Biochemist: What does the starting design bind to in the models, and how does it sit? These are the sequences.

The target, a bacterial YlxP-like protein: MILAQAIIHLELPEVHTLKGRRSVINSLKDRLKAFNISVLDISGSYAKEADIALAWLAHDARQSAQIRQSVERVLERHFGEYLWDLEFEEL

The starting nanobody: EVQLVESGGGLVQPGRSLTLSCAASGFTGTIRSAGWYRQAPGKQRELVAAIRGDRGSYADSVKGRFTISRDNAKNSIYLQMNSLRPEDTALYYCAAIMKPGDGRSYWGQGTQVTVSS

Predicted starting complex, target first:
Amino acid sequence: MILAQAIIHLELPEVHTLKGRRSVINSLKDRLKAFNISVLDISGSYAKEADIALAWLAHDARQSAQIRQSVERVLERHFGEYLWDLEFEEL
Amino acid sequence: EVQLVESGGGLVQPGRSLTLSCAASGFTGTIRSAGWYRQAPGKQRELVAAIRGDRGSYADSVKGRFTISRDNAKNSIYLQMNSLRPEDTALYYCAAIMKPGDGRSYWGQGTQVTVSS
Repeated sequence: MILAQAIIHLELPEVHTLKGRRSVINSLKDRLKAFNISVLDISGSYAKEADIALAWLAHDARQSAQIRQSVERVLERHFGEYLWDLEFEEL
Repeated sequence: EVQLVESGGGLVQPGRSLTLSCAASGFTGTIRSAGWYRQAPGKQRELVAAIRGDRGSYADSVKGRFTISRDNAKNSIYLQMNSLRPEDTALYYCAAIMKPGDGRSYWGQGTQVTVSS
């Protein structure tokens, strides 16, 4: 059994309000609904940056990597206009 | 304090090449992810290239002409721009996400690239 956690760091240079950021974060959450992943908005007060915490369980490292790749594919396909990073750790 | 400083911009003729450099200083970690944005007058800022680990990705408008790279020993990010076109004229910004830290992104002040006869 693998417990994994990750943080998505997302840069939003053309977002000027927390409402605008919330819209981007909600779009990301909606696209991650298809996966068995816990998703938590942990963003701070600066509207041009978003931080989203993820956690998931997997049977083994291979399954955990497949979940990570699915998250990366969402970011690449739908959030590629933004600079993003996926910080990843298995516990 | 973290600083990103871009260099290598200038005036060049169409079809020529430039290399942009972005040097990061003032932190005790490594660059996690970085990218080059550009903004032309009257337009929105667009991400033209990004690097995550050793993997580069590119906007369709620059694929095959631009190459992003990094030198971890120098904490530097590069953009090789080949076959430059007048449409590439813009202010080019380096942006980076750093570790260790709070995962914040940092920006340079930009370097101007002008492609004109």

Structural biologist: The structures and every effect on binding come from computation, not measurement. Numbering is sequential along each chain, not by an antibody scheme.

The nanobody lies against the target's strands around His9 and Trp84, an acidic surface with a hydrophobic patch. In CDR1, Arg32 forms a salt bridge with target Asp85, while CDR3 reaches target His9, Glu11 and Glu49. Framework residues Tyr37, Leu47 and Trp107 cover the target's loops around Pro13 and Leu83.

Biochemist: What happens with tryptophan in place of Ala95?

Structural biologist: This CDR3 alanine only grazes target Leu83. Predicted binding is greatly reduced, and the mutant has no reliable docking arrangement. There is probably too little room for an indole ring.

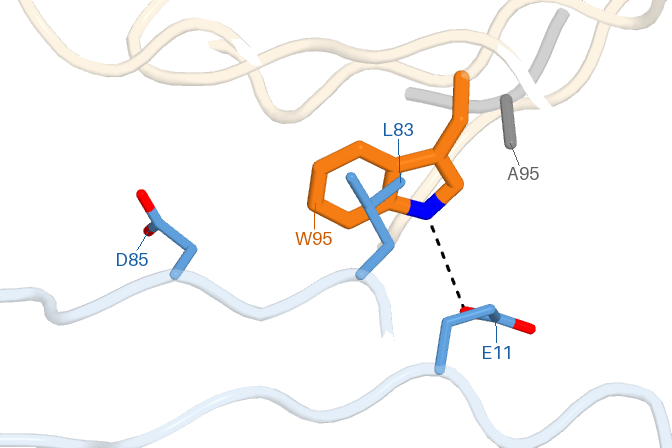
Tryptophan (orange) in place of Ala95 (gray), with target Glu11, Leu83 and Asp85 (blue). The close-ups each come from a single predicted structure, whose polar contacts are dashed; the text counts only contacts that most of the models share.

Biochemist: And tyrosine in place of Ile97?

Structural biologist: Ile97, in CDR3, rests against target His9, Leu83, Trp84 and Asp85. The mutant ranks higher and becomes the working design. Tyrosine keeps those contacts and adds a hydrogen bond to the backbone of target Glu11. A ring that both packs and offers a polar tip seems to suit this spot, although binder Arg45 loses its salt bridge to target Glu14.

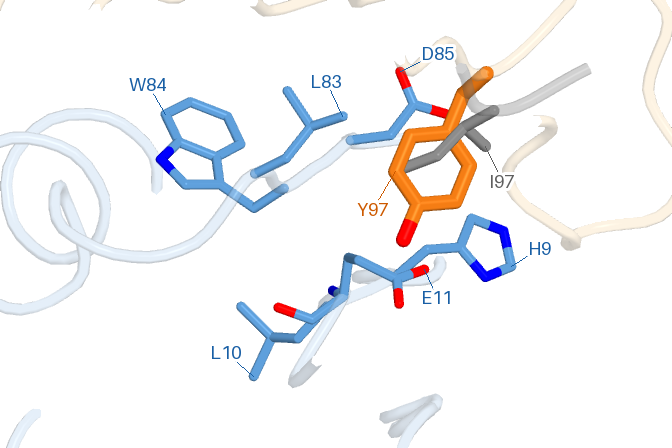
Tyrosine in place of Ile97, with target His9, Glu11, Leu83 and Trp84.

Biochemist: What about asparagine in place of Ser33, with phenylalanine in place of Ala95?

Structural biologist: Ser33, in CDR1, hydrogen-bonds to the target's Asp85 and Trp84 backbone; Ala95 lies just within reach of target Leu83. The pair is predicted to be strongly deleterious, and no dependable complex emerges. As with tryptophan, I suspect crowding at position 95, but this mutant cannot separate the mutations.

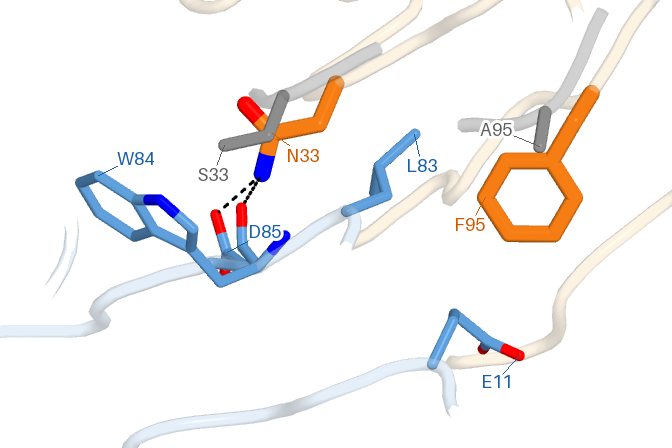
Asparagine in place of Ser33 and phenylalanine in place of Ala95, near target Leu83, Trp84 and Asp85.

Biochemist: Then asparagine in place of Ser33 alone?

Structural biologist: Serine packs against target Asp85 besides making those hydrogen bonds. Predicted binding is essentially unchanged, and serine stays. Asparagine preserves the bonds, which points to phenylalanine as the trouble in the pair.

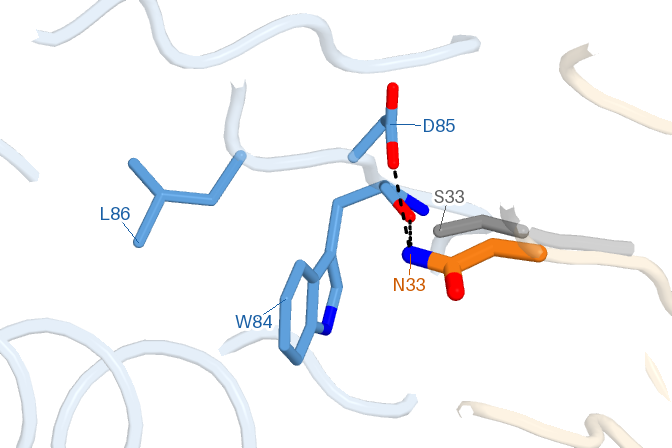
Asparagine in place of Ser33, beside target Trp84 and Asp85.

Biochemist: How about threonine in place of Gly103 and lysine in place of Arg104?

Structural biologist: In CDR3, the Gly103 backbone hydrogen-bonds to target His9, while Arg104 has no lasting partner. The mutant ranks about level and is not kept. Threonine meets target His9 and Asp51, and lysine brushes target Glu49, so the new packing may merely offset the lost bond.

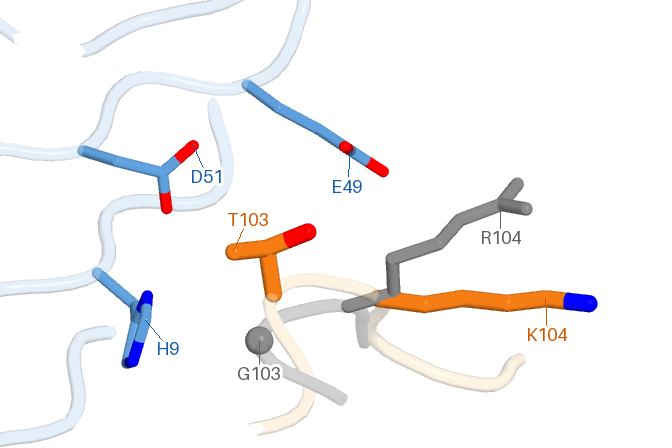
Threonine in place of Gly103 and lysine in place of Arg104, with target His9, Glu49 and Asp51.

Biochemist: What does alanine in place of Ser33 do?

Structural biologist: It removes the hydroxyl that bonds to target Trp84 and Asp85. The mutation is predicted to be neutral, leaving the working design as it is. Alanine makes only glancing contact, but binder Arg32 regains a bond to the target's Leu86 backbone while giving up a salt bridge to Glu87. The hydroxyl appears dispensable.

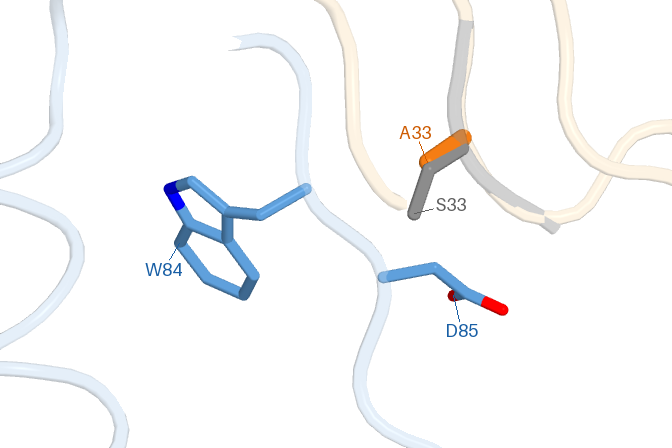
Alanine in place of Ser33, beside target Trp84 and Asp85.

Biochemist: And isoleucine in place of Pro100?

Structural biologist: This CDR3 proline has no consistent contact with the target. The ranking hardly moves, so proline remains. Isoleucine finds no partner either, which probably explains the indifference.

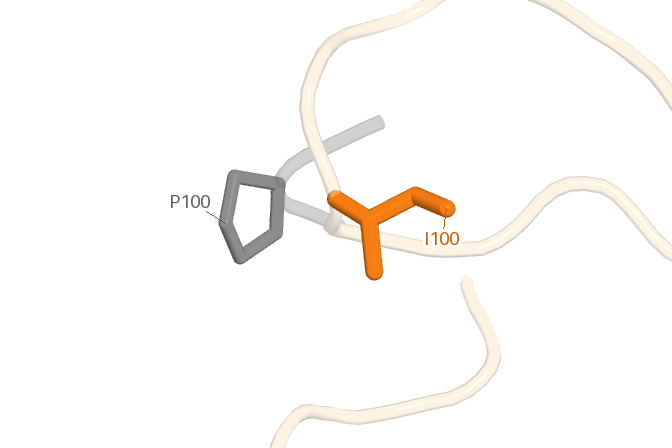
Isoleucine in place of Pro100, with no target residue close enough to draw.

Biochemist: Suppose we have lysine in place of Arg32 and leucine in place of Tyr97?

Structural biologist: Arg32 forms salt bridges with target Asp85 and Glu87. Tyr97 spans target His9 and Leu83 through Asp85, and bonds to the Glu11 backbone. Predicted binding is reduced, so neither mutation is kept. On the target, lysine holds only Asp85, and leucine misses His9 and Glu11. Either loss could be responsible.

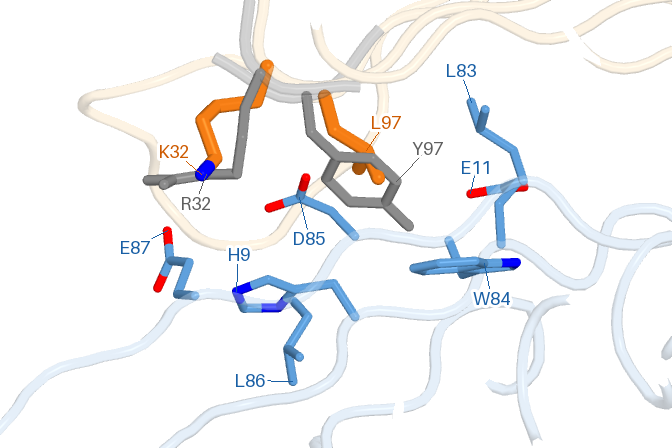
Lysine in place of Arg32 and leucine in place of Tyr97, with target His9, Glu11, Asp85 and Glu87.

Biochemist: What about isoleucine in place of Pro100 together with threonine in place of Gly103?

Structural biologist: Proline has no steady partner, and glycine offers its backbone bond to target His9. This combination is predicted to boost binding and becomes the working design. Threonine packs against target His9 and hydrogen-bonds to Glu87, while binder Tyr97 gains a bond to the target's Leu10 backbone. Ile100 still makes no regular contact. Both mutations appeared in neutral mutants, so perhaps they reshape the loop jointly.

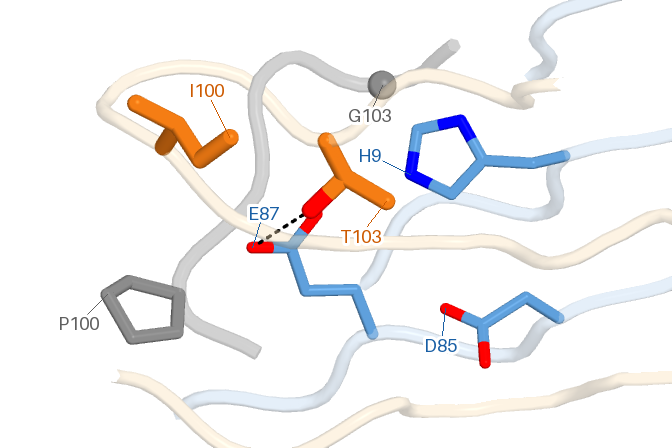
Isoleucine in place of Pro100 and threonine in place of Gly103, with target His9, Asp85 and Glu87.

Biochemist: On that background, how do lysine in place of Arg32 and leucine in place of Tyr97 fare?

Structural biologist: Arg32 now engages target Asp85, Leu86 and Glu87, and Tyr97 adds backbone bonds at target Leu10 and Glu11 to its packing. The mutant ranks lower and is set aside. Lysine touches target Asp85 without a salt bridge, and leucine retains only target Leu83 and Trp84. The lost polar links are a likely cause.

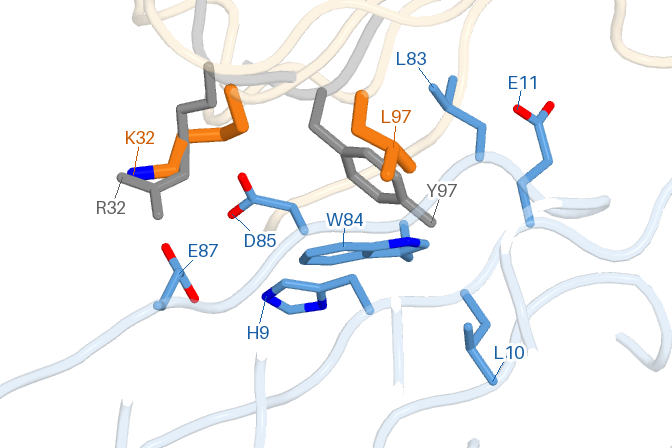
Lysine in place of Arg32 and leucine in place of Tyr97, with target Leu10, Glu11, Leu83 and Asp85.

Biochemist: And leucine in place of Tyr97 with tyrosine in place of Thr103?

Structural biologist: Tyr97 connects the target's two strands, and Thr103 contacts target His9 and Glu87. These mutations are predicted to diminish binding, so the working design stands. Tyr103 lies against target His9, Asp85 and Glu87, bonding to Asp85, but leucine again lacks the backbone bonds. A tyrosine at 103 apparently cannot substitute for one at 97, though either mutation may carry a cost.

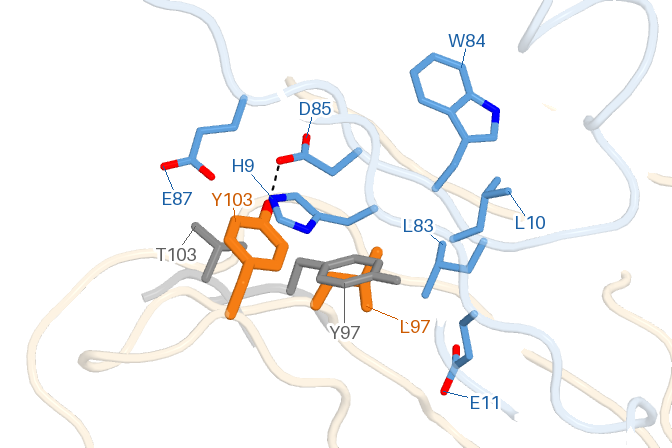
Leucine in place of Tyr97 and tyrosine in place of Thr103, with target His9, Leu83, Asp85 and Glu87.

Biochemist: What comes of alanine in place of Ser33 plus isoleucine in place of Met98?

Structural biologist: Ser33 bonds to target Trp84 and Asp85, while Met98, in CDR3, has no stable target contact. Predicted binding is improved, and both enter the working design. Alanine only skims the target and isoleucine finds no partner, but binder Tyr97 now also packs against target Glu11. The contacts explain little; a subtle loop adjustment is possible. Alanine was neutral on an earlier background, but isoleucine never appears alone, so the credit belongs to the pair.

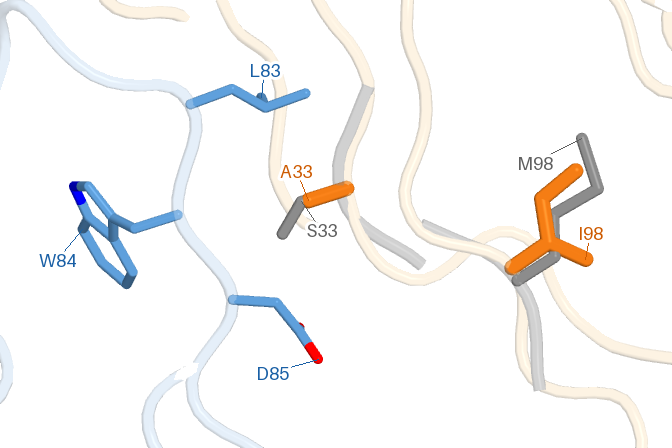
Alanine in place of Ser33 and isoleucine in place of Met98, with target Leu83, Trp84 and Asp85.

Biochemist: How about asparagine in place of Arg52 and aspartate in place of Tyr97?

Structural biologist: Arg52, in CDR2, leans on target Trp84 and bonds to its backbone. Tyr97 covers target His9 through Glu11 and Leu83 through Asp85. The mutant ranks far lower and is dropped. Asparagine keeps arginine's contacts, whereas aspartate loses the ring's packing and puts negative charge near target Glu11 and Asp85. That makes aspartate the likelier culprit.

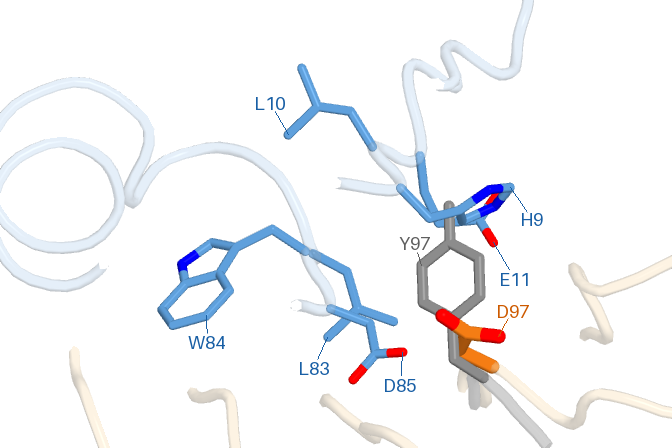
Aspartate in place of Tyr97, with target His9, Glu11, Leu83 and Asp85.

Biochemist: What about serine in place of Arg32?

Structural biologist: Arginine pairs with the target's Asp85, lies along Glu87 and bonds to the Leu86 backbone. The mutation is predicted to be deleterious, so arginine stays. Serine manages only a hydrogen bond to target Asp85, suggesting that reach and positive charge matter over this acidic strand.

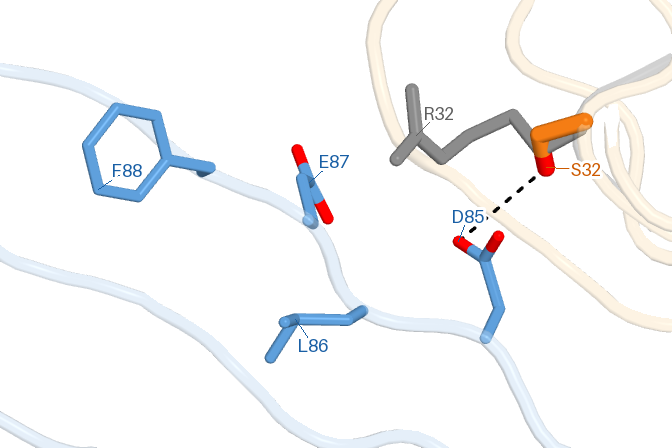
Serine in place of Arg32, with target Asp85, Leu86 and Glu87.

Biochemist: And glutamine in place of Arg52?

Structural biologist: This arginine packs against target Trp84 and hydrogen-bonds to its backbone. Predicted binding is about the same, and the mutation is not adopted. Glutamine reproduces both interactions, as asparagine did, so the charge seems unnecessary here.

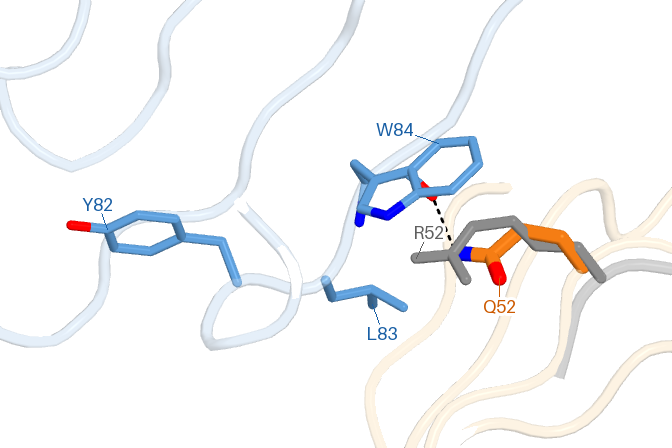
Glutamine in place of Arg52, with target Tyr82, Leu83 and Trp84.

Biochemist: What does tyrosine in place of Thr103 do by itself?

Structural biologist: Threonine sits on target His9 and bonds to Glu87. The mutation is predicted to diminish binding sharply, and threonine is retained. Tyrosine touches target His9, Asp85 and Glu87, moving the hydrogen bond to Asp85, while binder Arg32 loses its contact with target Glu87. The ring may intrude on arginine's space, but the contacts do not account for so large a drop.

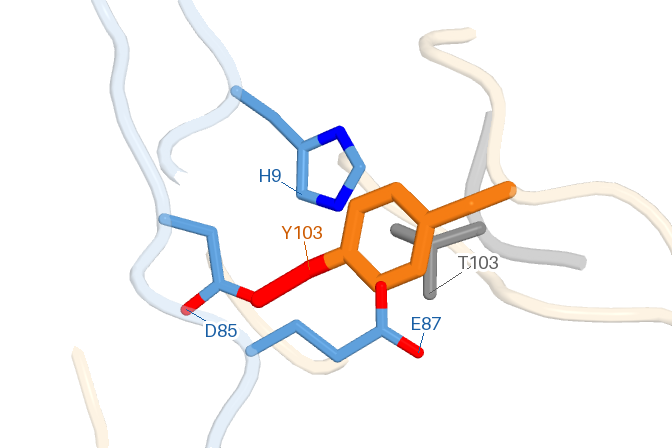
Tyrosine in place of Thr103, with target His9, Asp85 and Glu87.

Biochemist: How about isoleucine in place of Gly35 with proline in place of Tyr97?

Structural biologist: Gly35, in CDR1, lightly contacts target Leu83, and Tyr97 packs across both target strands. Predicted binding is much reduced, and neither is carried forward. No trustworthy complex is available to inspect. Isoleucine may crowd the interface, while proline removes the aromatic ring and may distort the binder's backbone.

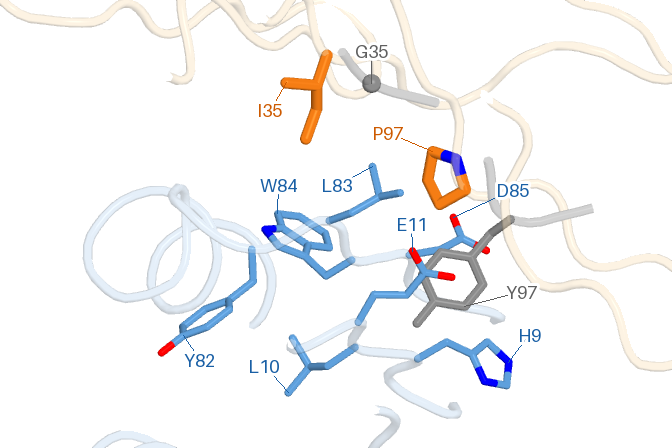
Isoleucine in place of Gly35 and proline in place of Tyr97, with target His9, Glu11, Leu83 and Trp84.

Biochemist: And histidine in place of Thr103 with arginine in place of Ser105?

Structural biologist: Thr103 engages target His9 and Glu87, while Ser105, also in CDR3, hydrogen-bonds to target Glu11 and Glu49. The mutant ranks far below the working design, which stands. Arginine does form salt bridges with target Glu11, Glu49 and Asp51. However, histidine has no steady contact, and binder Tyr97 loses its bond to target Leu10 and its packing against Glu11. Those losses may outweigh the new charge pairs, though neither mutation is isolated.

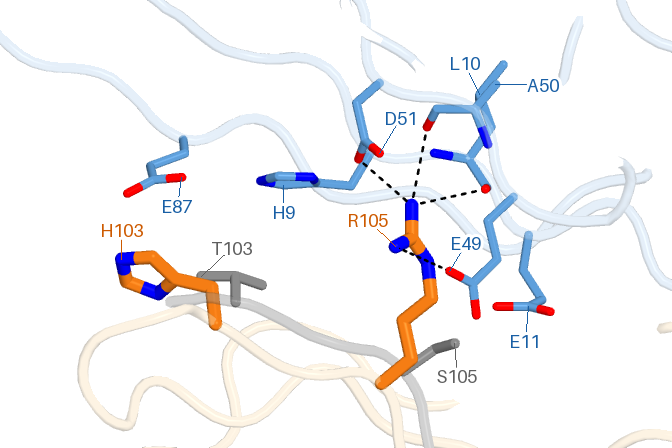
Histidine in place of Thr103 and arginine in place of Ser105, with target His9, Glu11, Glu49, Asp51 and Glu87.

Biochemist: Which design ranks best overall?

Structural biologist: The one carrying Ala33, Tyr97, Ile98, Ile100 and Thr103. It ranks far above the start, and its interface is confidently predicted.

Its sequence: EVQLVESGGGLVQPGRSLTLSCAASGFTGTIRAAGWYRQAPGKQRELVAAIRGDRGSYADSVKGRFTISRDNAKNSIYLQMNSLRPEDTALYYCAAYIKIGDTRSYWGQGTQVTVSS

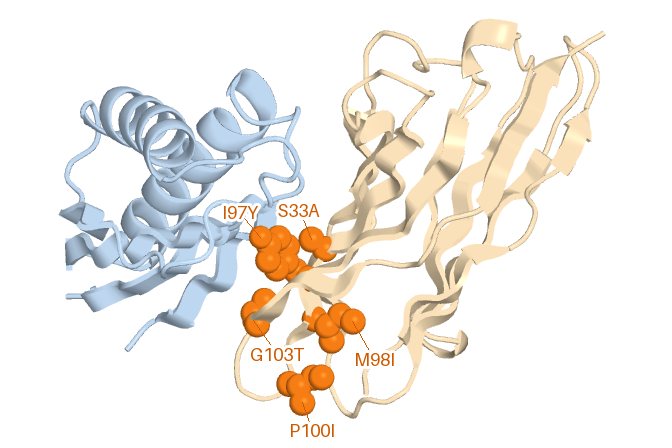
The whole final complex, with the target pale blue, the binder pale orange and side chains that differ from the start as orange spheres.

Biochemist: So what does this target want from a binder?

Structural biologist: The predictions favor tyrosine at binder position 97, packing between target His9 and the Leu83 to Asp85 stretch while bonding to the Leu10 and Glu11 backbone. They favor arginine at 32 over the acidic strand, and compact, polar threonine at 103, alongside isoleucines at 98 and 100 that may shape the loop. Ser105 supplies hydrogen bonds to the target's glutamates, and framework Tyr37, Leu47 and Trp107 provide packing, although no mutant probes those three.

Binder position 33 tolerates alanine, serine or asparagine, and 52 accepts a neutral side chain that can still bond to the target's Trp84 backbone. The predictions argue against aromatic bulk at 95 or 103, negative charge at 97 and, less certainly, bulk at 35. Even on this acidic surface, extra salt bridges are not expected to help if they come at the expense of the central contacts.